Biochemist: A phenylalanine on a strand, flanked by charged side chains, marks this site on a secreted protein or lipoprotein from Pseudonocardiaceae.

The target is: MTTTARVAAILGVVAVTSCSAEGNSTTPPERTATSTTTSIAPLPDPPERKAIDAYLAMWREMAEAGETSNAEAPGLAEHATGDALVVIRNSLAEDNRKGLVTMGSPKSDPQVTNVDRADGVVSVVKIRDCGDDSTWLKYRKGTNEPADGQGGGRRSIFAEVKAQPDGSWRVTRFAVQGVGSC

The starting 73-residue minibinder is: MSRRSRRERERREYRRRKEEMRRLRERDLDWLESEGIEVDPDKLLSPDEVFPMFVDAFPELREEYLEAVRRRR

Folding the sequences together gives this model.
């Protein structure tokens, strides 16, 4: 019984479980496999990209919810959980109590600083960001005039993003330092 | 439910949220220390203040923003 390992068409499909794929490189197949493998399916996004996307999406959902200061906006839980979601909802509830809303959104430039693995799989991504909220402005509800005070600026943010059981990624906690912290 | 009972419940909820945010801030300080991140405790925002307070620090950006608002009317 010859091995049907030809079916192991792991021709650059998935890198992880084929960590011994290096064994394929010693004797390139004699066949010119113009077969179906290289141009048909895009590779899945790496976990760091998924975490960055979830982090950016969280700020987008915060900015959207802030237009009405709705702490119950359903999108908030899509990219935030744990302490992060508690923080977001309480901040919106406080703005709602004060009669304040926001317009615009922060600008983000996040960088991954560290990852943690569970069973060899990246499960936690840690992010640092020098966010710019100078165009994310508070207004008194019902007016087009800004609330009193001075504008925002650059703020240092540290965040933790975790893989969820359903394959999504959500920010679990984040901390924001004051203007000028970066 | 009476007006008085609704106000009492709202006050209890408000106090509970403020205490929860205070505990979260303490956890954030411990967390940042465990990550080796130096933080001036006086500059760490309270968790319920992560949305910005509007201030007029960048007049040029403010004008662009107000013009966009005017176009939407």
């Amino acid at each position: 019984m010859t091995t049907t390992a030809r079916v192991a068409a792991i021709l650059g499909v998935v890198a992880v479980t084929s960590c011994s794929a290096e064994g394929n490189s010693t004797t390139p197949p004699e066949r010119t496999a113009t077969s179906t493998t290289t141009s048909i399916a895009p590779l899945p996004d790496p976990p760091e990209r998924k975490a960055i996307d979830a982090y950016l999406a969280m700020w987008r959902e915060m900015a959207e919810a802030g237009e009405t200061s709705n702490a119950e906006a359903p999108g908030l839980a899509e990219h935030a959980t744990g302490d992060a979601l508690v923080v977001i909802r309480n901040s919106l509830a406080e703005d709602n109590r004060k009669g304040l809303v926001t317009m615009g959104s922060p600008k983000s430039d996040p960088q991954v600083t560290n990852v943690d693995r569970a069973d060899g799989v990246v499960s936690v991504v840690k992010i640092r960001d020098c966010g710019d909220d100078s165009t994310w402005l508070k207004y008194r509800k019902g007016t087009n005039e800004p609330a009193d005070g001075q504008g925002g600026g650059r703020r240092s943010i540290f965040a933790e993003v975790k893989a969820q059981p359903d394959g999504s990624w959500r920010v679990t906690r984040f901390a924001v330092q004051g203007v000028g912290s970066c | 439910m009476s007006r008085r009972s609704r106000r009492e419940r709202e006050r209890r909820e408000y106090r509970r949220r403020k205490e929860e945010m205070r505990r979260l801030r303490e956890r954030d300080l411990d967390w940042l220390e465990s990550e080796g991140i130096e933080v001036d405790p006086d500059k760490l925002l309270s968790p319920d203040e992560v949305f910005p307070m509007f201030v007029d620090a960048f007049p040029e950006l403010r004008e662009e923003y107000l013009e966009a608002v005017r176009r939407r009317r």

How do they meet?

Structural biologist: Every structure and outcome here is computed, not measured. The binder's first helix runs along the target's Asp83, Val86 and Asn90, then sets Trp31, Leu32 and Glu35 against that phenylalanine, Phe158. A long binder loop follows.

Biochemist: Take the binder mutations R17Y, L44Y, D56S and V69I.

Structural biologist: Arg17 rests on the target's Asn90 and Ala93; the others make little contact. This variant is a poorer predicted binder than the start, our baseline. Tyr17 trades Ala93 for Glu94, the pose shifts, and binder Leu45 loses a backbone hydrogen bond. No single mutation can be blamed.

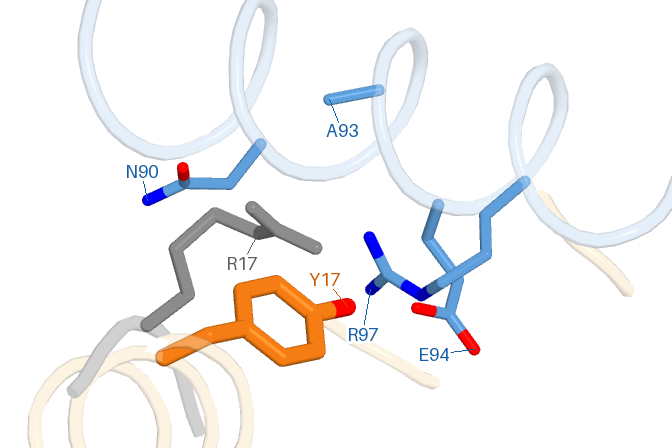
R17Y near target Asn90, Ala93 and Glu94, with the old side chain gray, the new orange and target residues blue. Throughout, dashed lines are the polar contacts of just the one model drawn; the text follows the consensus of the predictions, so the two can differ.

Biochemist: What about D48E, D56R and R72K?

Structural biologist: Asp48 hydrogen-bonds to target Ser91, Asp56 grazes Gln150, and Arg72 has no steady partner. Predicted binding is essentially unchanged, so the baseline stays. Glu48 keeps its bond, while Arg56 bonds to target Gly149 through the backbone, without evident benefit.

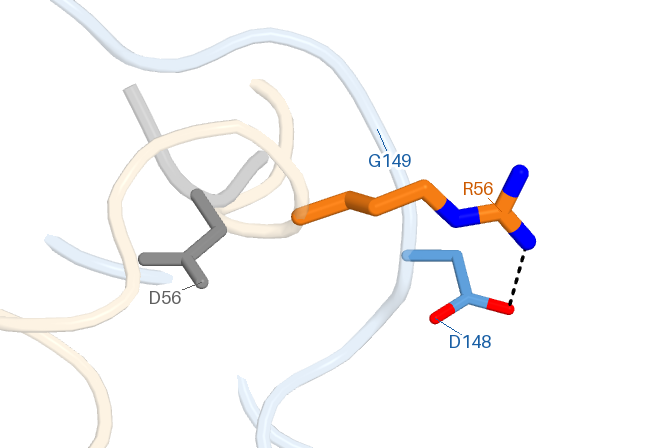
D56R by target Asp148 and Gly149, with the old binder laid onto the new pose.

Biochemist: And A57S alone?

Structural biologist: Ala57 has no steady target contact. The modelled interface improves, making this the baseline. Ser57 meets the target's Ser91 and Glu94, and its backbone bonds to Lys98. The pose also shifts, so the gain may reflect reseating more than the hydroxyl.

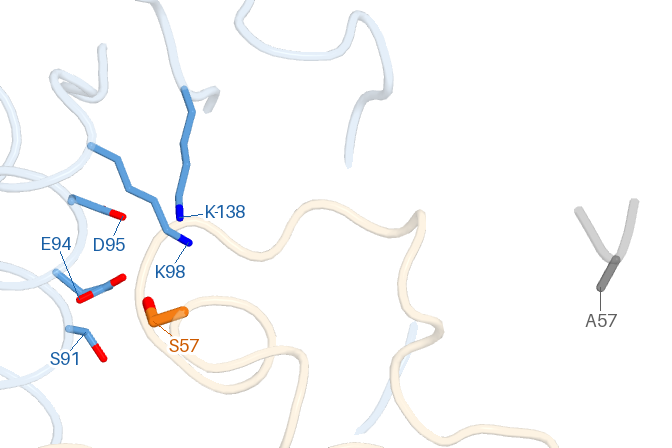
A57S near target Ser91, Glu94 and Lys98, with the old binder laid onto the new pose.

Biochemist: K43L with S57G?

Structural biologist: Ser57 holds those contacts, while Lys43 bonds to target Gly178 and touches Gly180 and Ser181. The variant is predicted to bind more weakly and is dropped. Leu43 keeps only the backbone bond, and Gly57 leaves the target helix, perhaps because glycine loosens the binder's second helix.

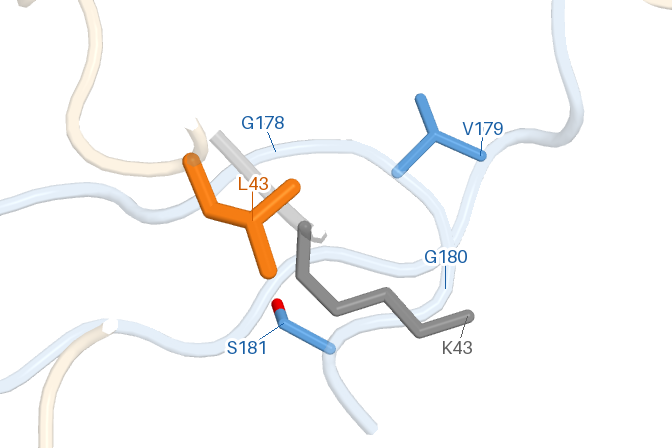
K43L beside target Gly178, Gly180 and Ser181.

Biochemist: D48E with E49W?

Structural biologist: Asp48 now only brushes target Gln150, and Glu49 lies against Val179. The modelled interface holds level, as does the baseline. Glu48's backbone bonds to target Arg155, and Trp49 covers Arg155, Val176 and Gly178, but binder Met53 loses Trp136, possibly offsetting that.

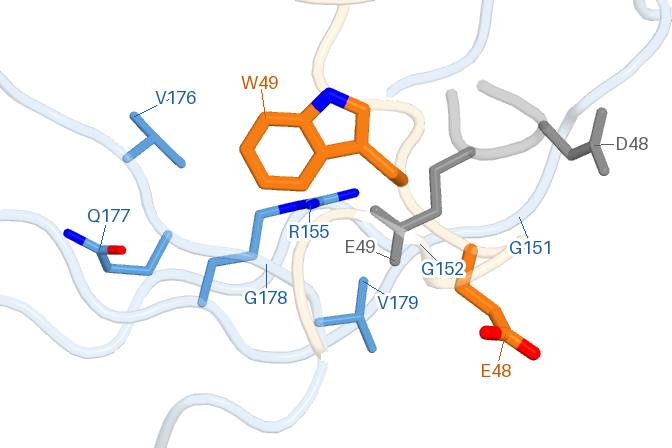
E49W and D48E around target Arg155, Val176 and Gly178.

Biochemist: How do Y14R, V39L, V50G and S57A fare?

Structural biologist: Tyr14 touches target Glu94, Val39 grazes Gln177, Val50 contacts Asp148 and Arg155, and Ser57 sits as before. Together they give a better predicted binder and a new baseline. Arg14 forms a salt bridge with Glu94, and Leu39 reaches Gln177, while Gly50 and Ala57 shed contacts. The charge pair plausibly helps, though nothing isolates it.

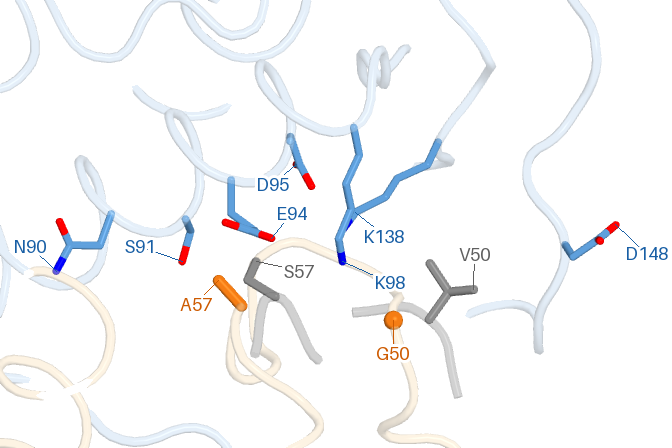
S57A and V50G near target Ser91, Glu94, Lys138 and Asp148.

Biochemist: E20F, W31Y, G50Q and P52M?

Structural biologist: Glu20 hydrogen-bonds to target Asn90, Trp31 spreads across Phe158, Ala159, Arg173 and Phe174, Gly50 skims Lys138, and Pro52 touches Trp136. The modelled interface deteriorates sharply, and the variant is discarded. No reliable pose emerges. Shrinking the tryptophan's broad ring is one suspect, losing Glu20's bond another.

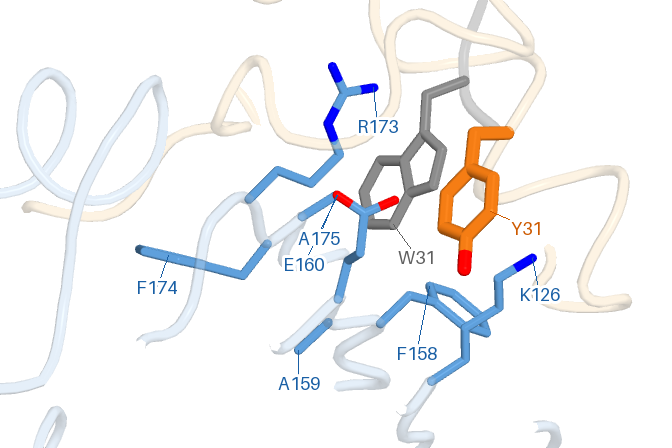
W31Y by target Phe158, Arg173 and Phe174, with the variant laid onto the earlier design's pose.

Biochemist: K43R, L44F, D48R and F54Y?

Structural biologist: On the target, Lys43 touches Ser181, Leu44 touches Gln177, Asp48 pairs with Arg155, and Phe54 meets Trp59 and Trp136. Predicted binding is comparable, so the baseline stands. In a shifted pose, Phe44 adds Ser181 while the other three make only glancing contact. The lost salt bridge seems dispensable or compensated.

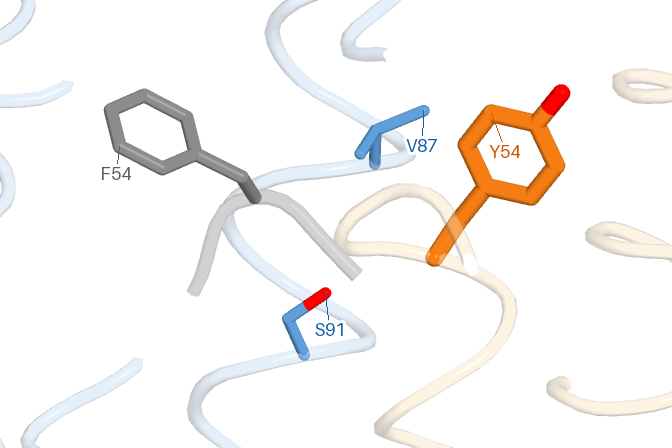
F54Y near target Val87 and Ser91, with the old binder laid onto the new pose.

Biochemist: What does A57S do in this background?

Structural biologist: Ala57 rests on target Ser91. This time the modelled interface is about the same, and alanine stays. Ser57 simply exchanges Ser91 for Glu94, so serine's earlier benefit apparently depended on context.

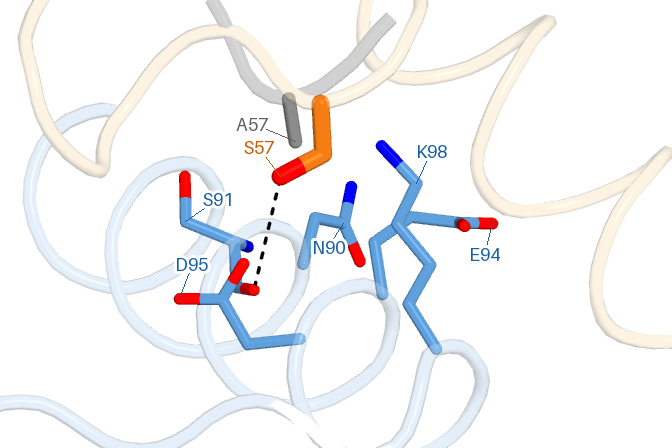
A57S beside target Ser91 and Glu94.

Biochemist: E35R, I37A, V55E and F58H?

Structural biologist: Glu35 pairs with target Lys126, Ile37 leans on Phe158, and Val55 and Phe58 have only fleeting contacts. This is a far poorer predicted binder, and is set aside. Its placement is too uncertain to read, but arginine could repel Lys126, and alanine would uncover Phe158.

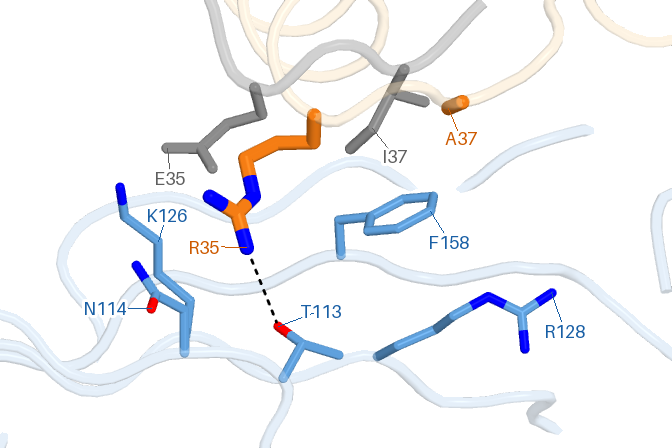
E35R and I37A near target Lys126, Arg128 and Phe158.

Biochemist: L45P and M53P?

Structural biologist: Leu45 has no steady partner, and Met53 lies on target Trp136. The variant is predicted to bind more tightly and becomes the baseline. Pro45 touches target Gln177, Pro53 makes little contact, and binder Glu49 gains a salt bridge with Arg155. Prolines restrict the backbone, so they may steady the loop.

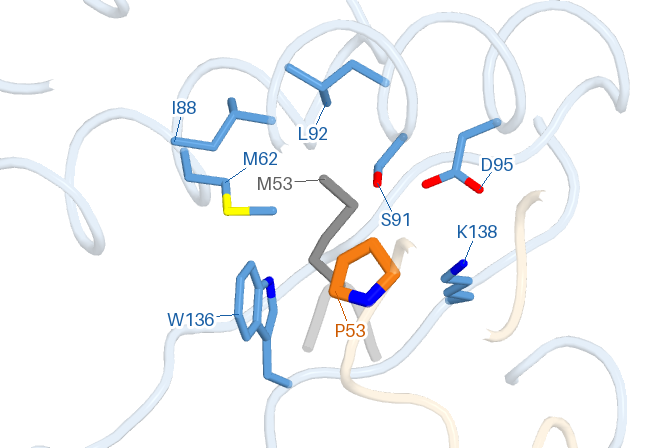
M53P near target Ser91, Trp136 and Lys138.

Biochemist: E20Q, E35D, I37A and F54W?

Structural biologist: Glu20, Glu35 and Ile37 still hold the target's Asn90, Lys126 and Phe158; Phe54 now contacts Val87, Ser91, Phe174 and Val176. The modelled interface deteriorates, so none is kept. Gln20 and Asp35 preserve their polar bonds, but Ala37 loses Phe158 and Trp54 retains only Val87. Reduced hydrophobic packing is a likely cause.

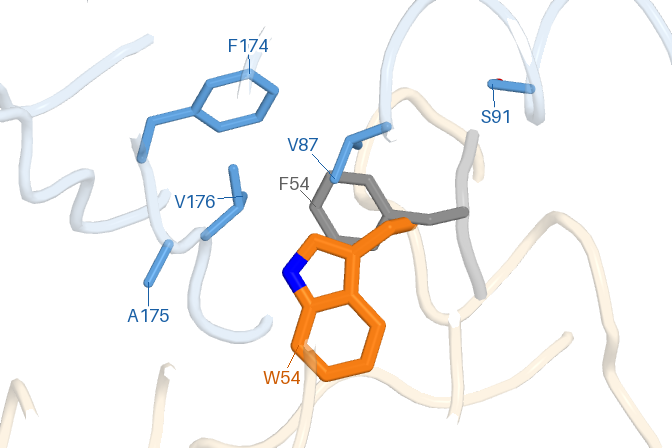
F54W near target Val87, Phe174 and Val176.

Biochemist: W31E and L39N?

Structural biologist: Trp31 covers its patch, now including target Glu160, while Leu39 skims Gln177. Predicted binding is much weaker, and the baseline remains. There is no dependable pose. Glutamate would strip away aromatic packing and put an acid near Glu160, though Asn39 may contribute.

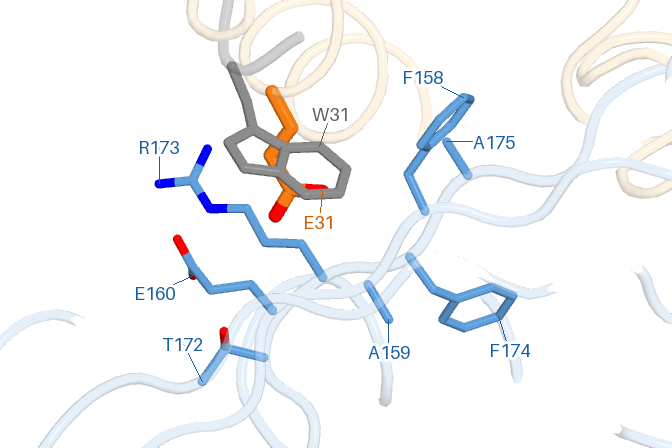
W31E by target Phe158, Glu160 and Arg173, with the variant laid onto the earlier design's pose.

Biochemist: E20D, R27K, I37K and G50N?

Structural biologist: Glu20 bonds to target Asn90, Arg27 pairs with Asp83, Ile37 touches Phe158, and Gly50 brushes Gln150 and Arg155. The result is a poorer predicted binder, which is not retained. Lys27 and Lys37 keep those partners and Asn50 finds Leu137 and Lys138, but the shorter Asp20 loses its hydrogen bond, which may matter.

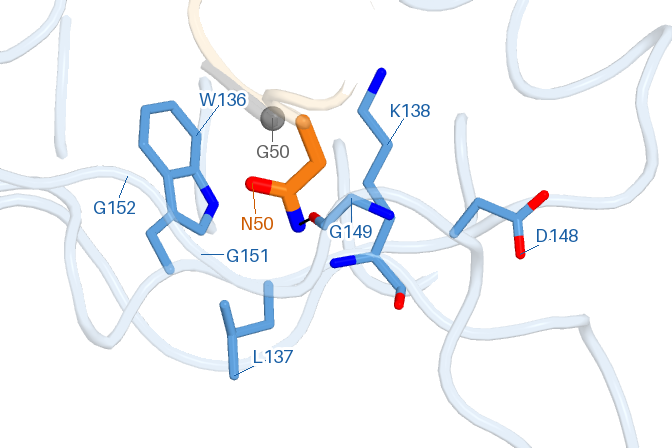
G50N near target Leu137 and Lys138.

Biochemist: L24F with D56Y?

Structural biologist: Leu24 nestles against target Asp83, Val86 and Val87; Asp56 grazes Lys98. The modelled interface deteriorates greatly, and both are rejected. Phe24 keeps the same neighbours and Tyr56 has no steady partner, but the pose shifts and binder Arg14 loses Glu94. The bulkier ring may lever the helix away.

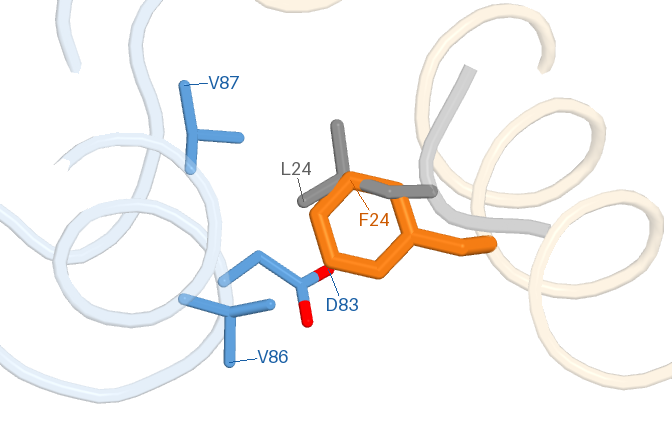
L24F against target Asp83, Val86 and Val87.

Biochemist: P47S, F54Y and D56Q?

Structural biologist: Pro47 has no steady contact, Phe54 occupies the target's Val87, Phe174 and Val176 patch, and Asp56 grazes Lys98. This variant is predicted to bind more tightly and becomes the baseline. Ser47 stays free, Tyr54 largely withdraws, and Gln56's backbone bonds to Lys98. Binder Asp28 and Trp31 gain target Ala175 as the pose shifts. That might help, but similar gains accompanied poorer variants, so the contacts don't settle it.

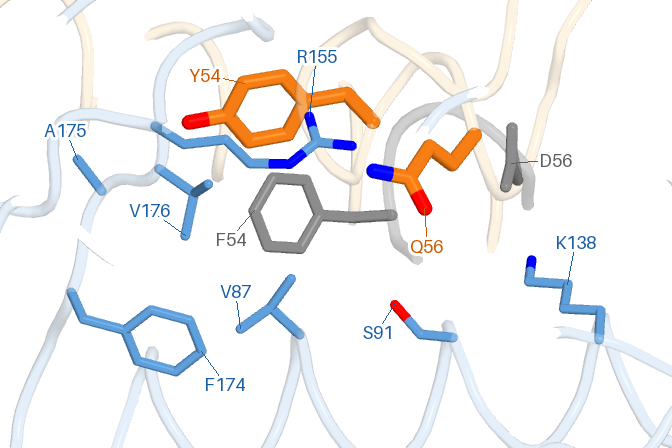
F54Y and D56Q with target Val87, Ser91 and Ala175, the old binder laid onto the new pose.

Biochemist: Which design is best overall?

Structural biologist: That last one, a far better predicted binder than the start, with a confidently modelled interface. It carries Y14R, V39L, L45P, P47S, V50G, M53P, F54Y and D56Q.

Its sequence is: MSRRSRRERERRERRRRKEEMRRLRERDLDWLESEGIELDPDKLPSSDEGFPPYVQAFPELREEYLEAVRRRR

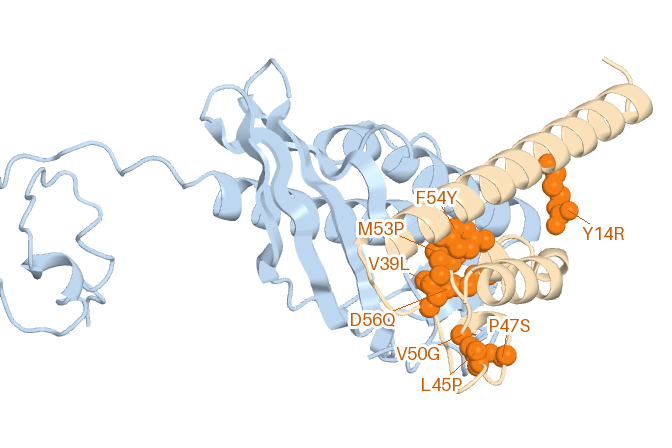
The final complex, target pale blue and binder pale orange, with side chains that differ from the start as orange spheres.

Biochemist: So what does this target want?

Structural biologist: The predictions favor a first helix that spans two patches. Against the target's strands, that means the broad Trp31 with hydrophobic Leu32 and Ile37 around Phe158, and an acid at binder position 35 for Lys126. Against the target's helix, it means Leu24 on Val86 and Val87, Glu20 reaching Asn90, and positive side chains at binder positions 14 and 27 for Glu94 and Asp83. The loop and second helix are more adaptable, with prolines at 45 and 53 favored together and backbone bonds reaching target Arg155 and Lys98.

The predictions argue against replacing Trp31, reversing the charge at 35, trimming Ile37 or enlarging Leu24, although each warning comes from variants with several mutations.